Biochemist: The target is a polymerase beta nucleotidyltransferase domain-containing protein from unclassified Nitrospirota.

Target sequence: MLRTTRRERIKSLAEDFNLDLIILFRMESKGLSCKKNDIDIAVRCNKKECDTHWDRGLVKAMADIFNNSRIALYQINEADPFLLFEIAYDGVPIYEKTQETYAAFQAWALDKFKKAEATLKQAQAMARL

Starting nanobody, numbered sequentially: QVQLQESGGGLVQAGGSLRLSCAASGITISNYHMAWYRQTPGKQRERIAIITILGRAYYVDSVKGRFTISRDDAKNTMYLQMNSLIPEDTAVYYCNLFLFRGSGLLEFWGRGTQVTVSS

Structural biologist: All structures and binding effects here are computed predictions, not measurements.

Biochemist: What does L105Q do in the nanobody's CDR3?

Structural biologist: Computed binding goes down sharply. L105 rests against the target's L120, whereas the glutamine mutant cannot be placed reliably. A polar amide probably suits that hydrophobic contact poorly.

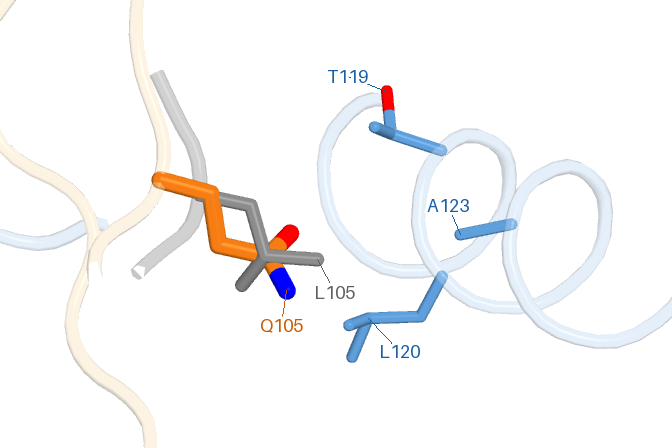
L105Q near target T119, L120 and A123, with the old side chain gray, the new one orange and target residues blue. Throughout, dashed lines are the polar contacts of just the one model drawn; the text goes by what most predictions agree on, which may be fewer bonds.

Biochemist: And G55H, in CDR2?

Structural biologist: It ranks better and becomes the reference. Glycine only grazes target E28 and K30, while histidine lies against M27 and E28. The binder's R56 also gains a hydrogen bond to the backbone of target R26. Adding a side chain seems to put empty space to use.

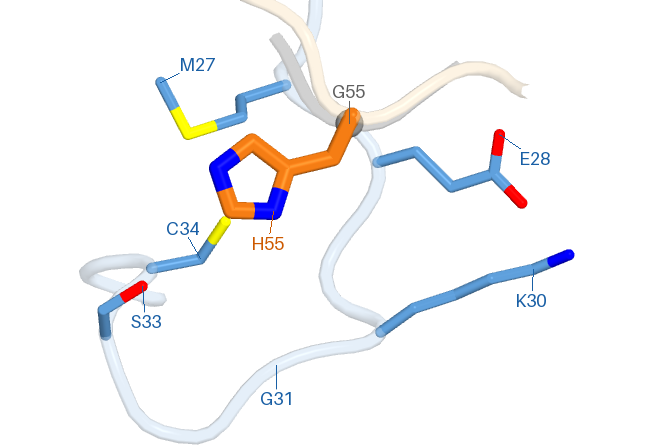
G55H with target M27, E28, K30 and C34.

Biochemist: What about R56L next door?

Structural biologist: That is computed to be strongly unfavorable, with no dependable binding mode. Besides its new hydrogen bond, arginine contacts target E86 and forms a salt bridge with D90. Leucine offers those acidic residues neither charge nor a side-chain hydrogen bond.

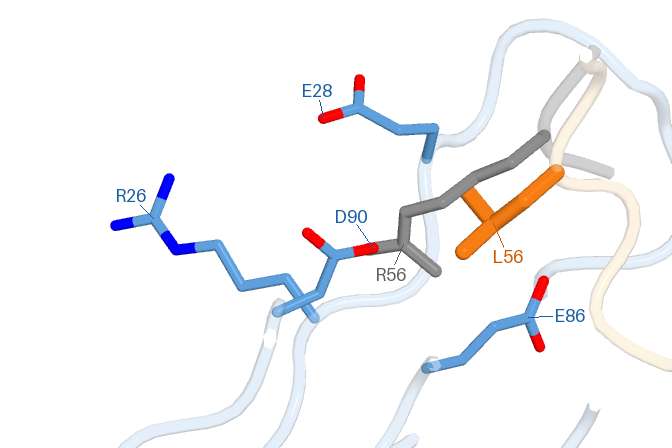
R56L with target R26, E28, E86 and D90.

Biochemist: How does L54V fare, also in CDR2?

Structural biologist: It ranks worse than the reference. Valine keeps leucine's contacts with target F25, M27 and L83 and the backbone hydrogen bond to E28, but no longer touches E86. The binder's H55 loses E28, though its D72 picks up target L32. Valine may simply be too short.

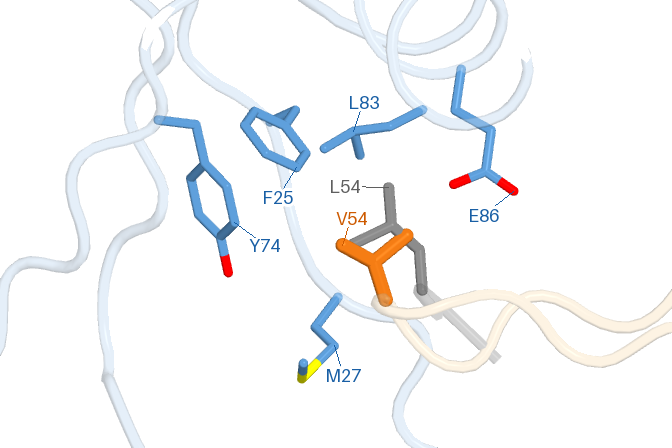
L54V with target F25, M27, L83 and E86.

Biochemist: What happens with T52A in the same loop?

Structural biologist: Computed binding goes up, so this mutation joins G55H in the reference. Alanine still touches target E86 but gives up threonine's hydrogen bond to it. Instead, the backbone at binder L54 and R56 bonds to E86, and binder Y58 meets target F85. The smaller residue may let the loop settle around the glutamate. That apparently outweighs the losses, which include binder R47's salt bridge to E117 and L54's backbone bond to E28.

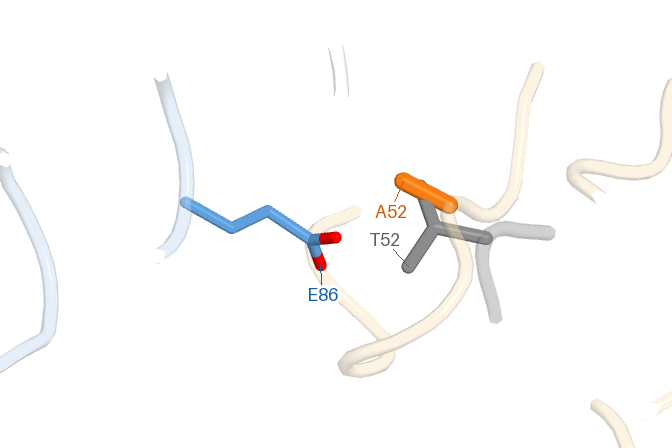
T52A beside target E86.

Biochemist: Back in CDR3, what about F100L?

Structural biologist: It ranks far worse. Phenylalanine spreads across target D80, P81, F82, A116, T119 and L120. Leucine retains the backbone hydrogen bond to D80, but otherwise reaches only F82 and A116. This site appears to need the ring's breadth as well as its hydrophobicity.

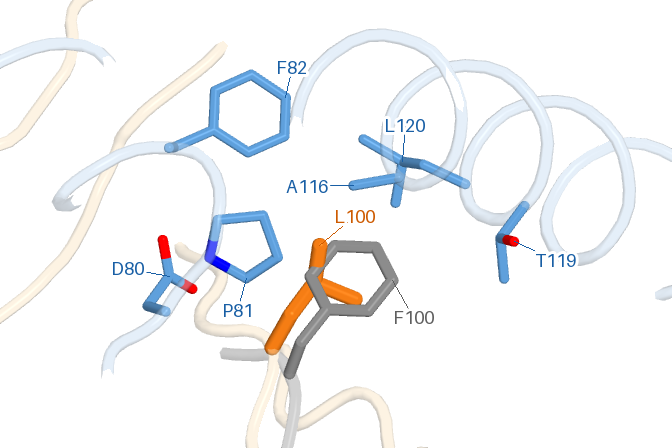
F100L with target D80, P81, F82, A116, T119 and L120.

Biochemist: And L54N?

Structural biologist: Computed binding goes down steeply, and the mutant's position on the target is uncertain. Leucine sits against target F25, M27, L83 and E86. Asparagine is similar in size, so its polarity is the likely problem in these largely hydrophobic surroundings.

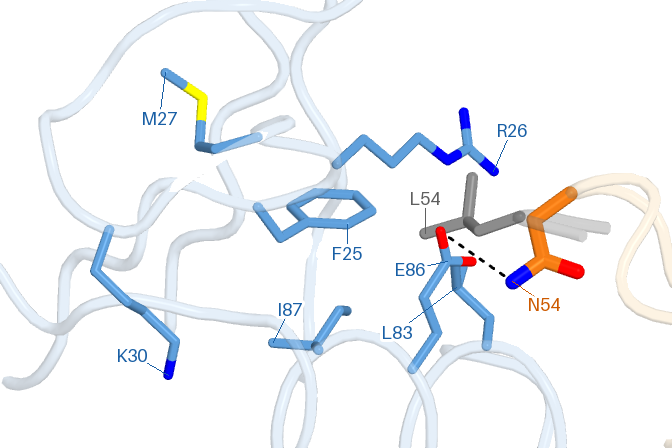
L54N with target F25, M27, L83 and E86.

Biochemist: What does Y58M do, at the end of CDR2?

Structural biologist: It is computed to be favorable and is carried forward with G55H and T52A. Tyrosine touches target F82, F85 and F113; methionine keeps F82 and F113, while binder L54 gains target Y74. A flexible sulfur-containing chain can fit well against aromatic rings, though the contacts alone don't clearly explain the gain.

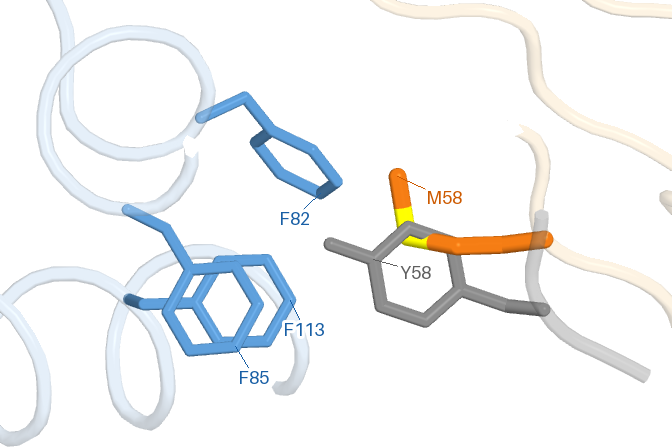
Y58M with target F82, F85 and F113.

Biochemist: How does R56K compare with that reference?

Structural biologist: It ranks worse. Lysine preserves the contacts with target F85, E86 and D90, including the salt bridge, so the local contacts don't account for the drop. Elsewhere, binder R47 loses its backbone hydrogen bond to target Q124, and H55 loses target C34. Arginine's broad guanidinium group may hold the arrangement better.

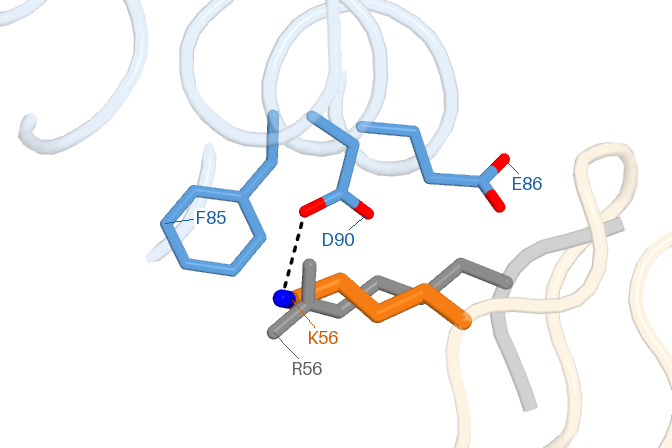
R56K with target F85, E86 and D90.

Biochemist: What about L54A?

Structural biologist: Computed binding goes down. Leucine now reaches target F25, D40, Y74, L83 and E86. Alanine keeps only F25 and E86, along with the backbone hydrogen bond, and binder H55 again loses C34. Like valine, it probably leaves the pocket underfilled.

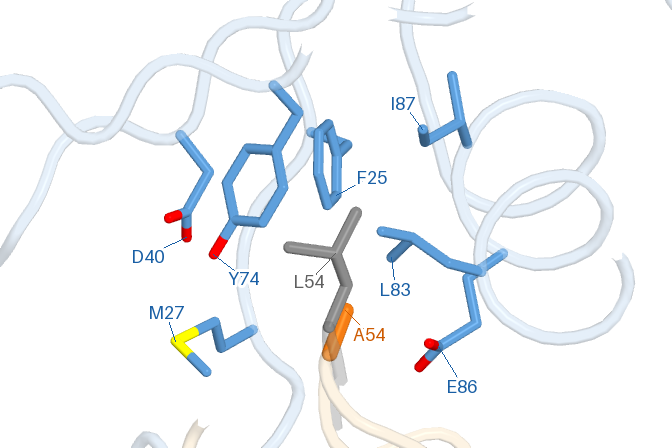
L54A with target F25, D40, Y74, L83 and E86.

Biochemist: And R56V?

Structural biologist: The mutant ranks far worse and has no trustworthy predicted placement. Valine cannot replace arginine's salt bridge to target D90. Leucine fares as badly and lysine less so, which suggests that a long, positively charged side chain matters here.

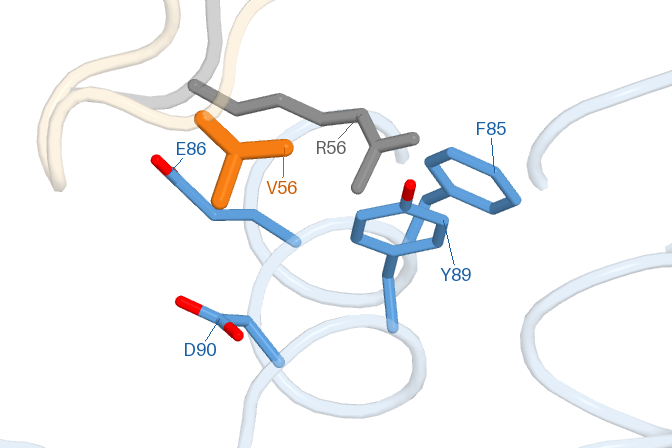
R56V with target F85, E86, Y89 and D90.

Biochemist: What does L54R do?

Structural biologist: It is computed to be highly unfavorable, despite a new salt bridge to target D40 and a hydrogen bond to Y74. Arginine touches M27, L83 and E86, but loses leucine's F25 contact and backbone bond to E86. Binder H33 loses target L83, and framework Q44 and R47 lose hydrogen bonds to target A125 and Q124. The new polar bonds probably cannot repay burying a bulky charge and disturbing the fit.

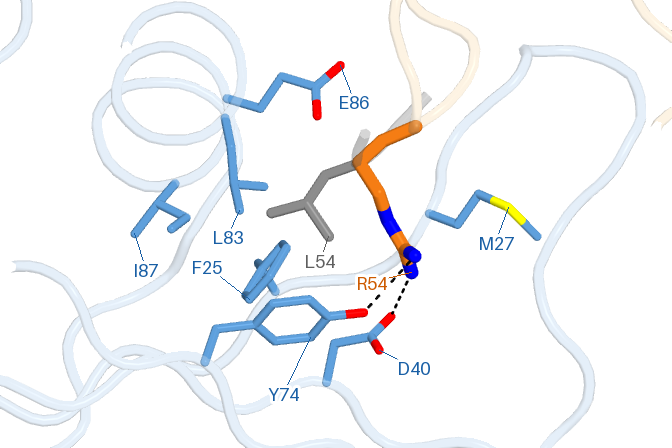
L54R with target F25, M27, D40, Y74, L83 and E86.

Biochemist: What happens with A52D?

Structural biologist: Computed binding goes down a long way, and no convincing complex emerges. Alanine lies directly against target E86, so aspartate would probably crowd that spot and set one negative charge against another.

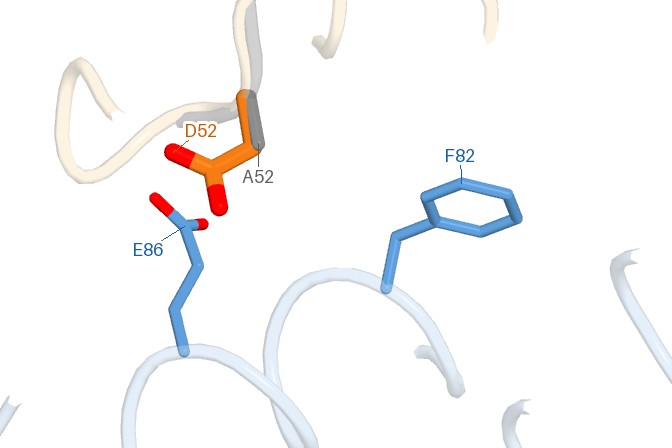
A52D laid onto the reference's pose, with target F82 and E86.

Biochemist: And H55Q?

Structural biologist: It ranks about the same, so the reference keeps histidine. Glutamine preserves the backbone hydrogen bond to target E86 but drops the contacts with C34 and K35, and binder Q44 loses its bond to target A125. Those contacts seem dispensable.

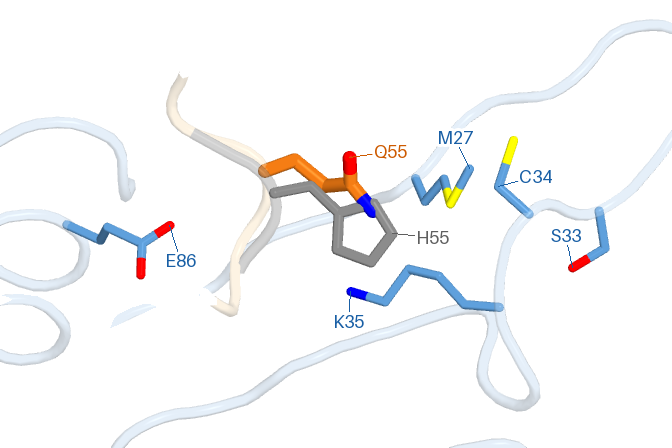
H55Q with target C34, K35 and E86.

Biochemist: What about L54E?

Structural biologist: It ranks far worse, and its binding mode is unresolved. Glutamate would replace leucine's hydrophobic contacts with target F25 and L83 by a negative charge near D40 and E86, probably bringing both repulsion and a cost of shedding water.

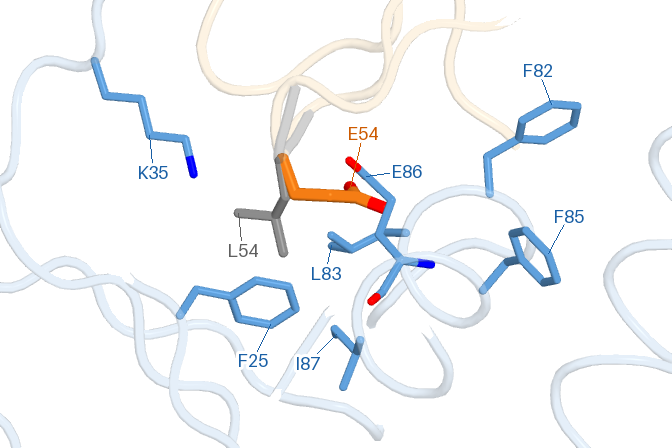
L54E laid onto the reference's pose, with target F25, L83 and E86.

Biochemist: Which design is best overall?

Structural biologist: The one combining T52A, G55H and Y58M. It ranks far better than the start, and its predicted interface is moderately confident.

Final sequence: QVQLQESGGGLVQAGGSLRLSCAASGITISNYHMAWYRQTPGKQRERIAIIAILHRAMYVDSVKGRFTISRDDAKNTMYLQMNSLIPEDTAVYYCNLFLFRGSGLLEFWGRGTQVTVSS

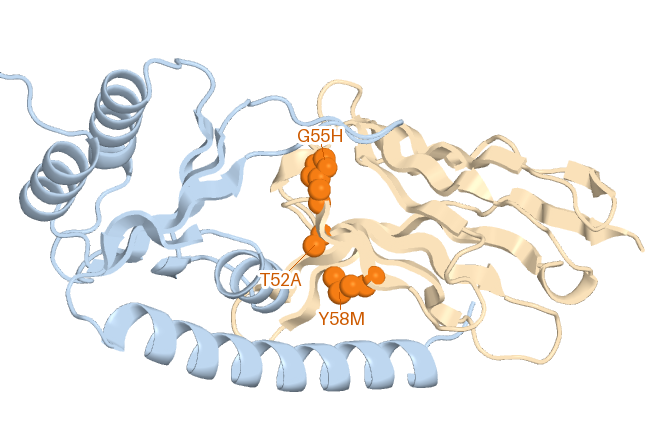
The final complex, with the target pale blue, the nanobody pale orange and side chains that differ from the start as orange spheres.

Biochemist: So what does this target want from a binder?

Structural biologist: The predictions favor a CDR2 whose backbone hydrogen-bonds to target E86, with a small alanine at binder position 52. They favor leucine at 54 against target F25, Y74 and L83, arginine at 56 for target D90, and methionine over tyrosine at 58 against target F82 and F113. Position 55 accepts histidine or glutamine. In CDR3, they favor aromatic F100 across the target's P81, F82 and L120, with hydrophobic L105 also meeting L120.

They disfavor an acid at 52, smaller, polar or charged replacements at 54, loss of the positive charge at 56, a smaller aliphatic residue at 100 and a polar amide at 105.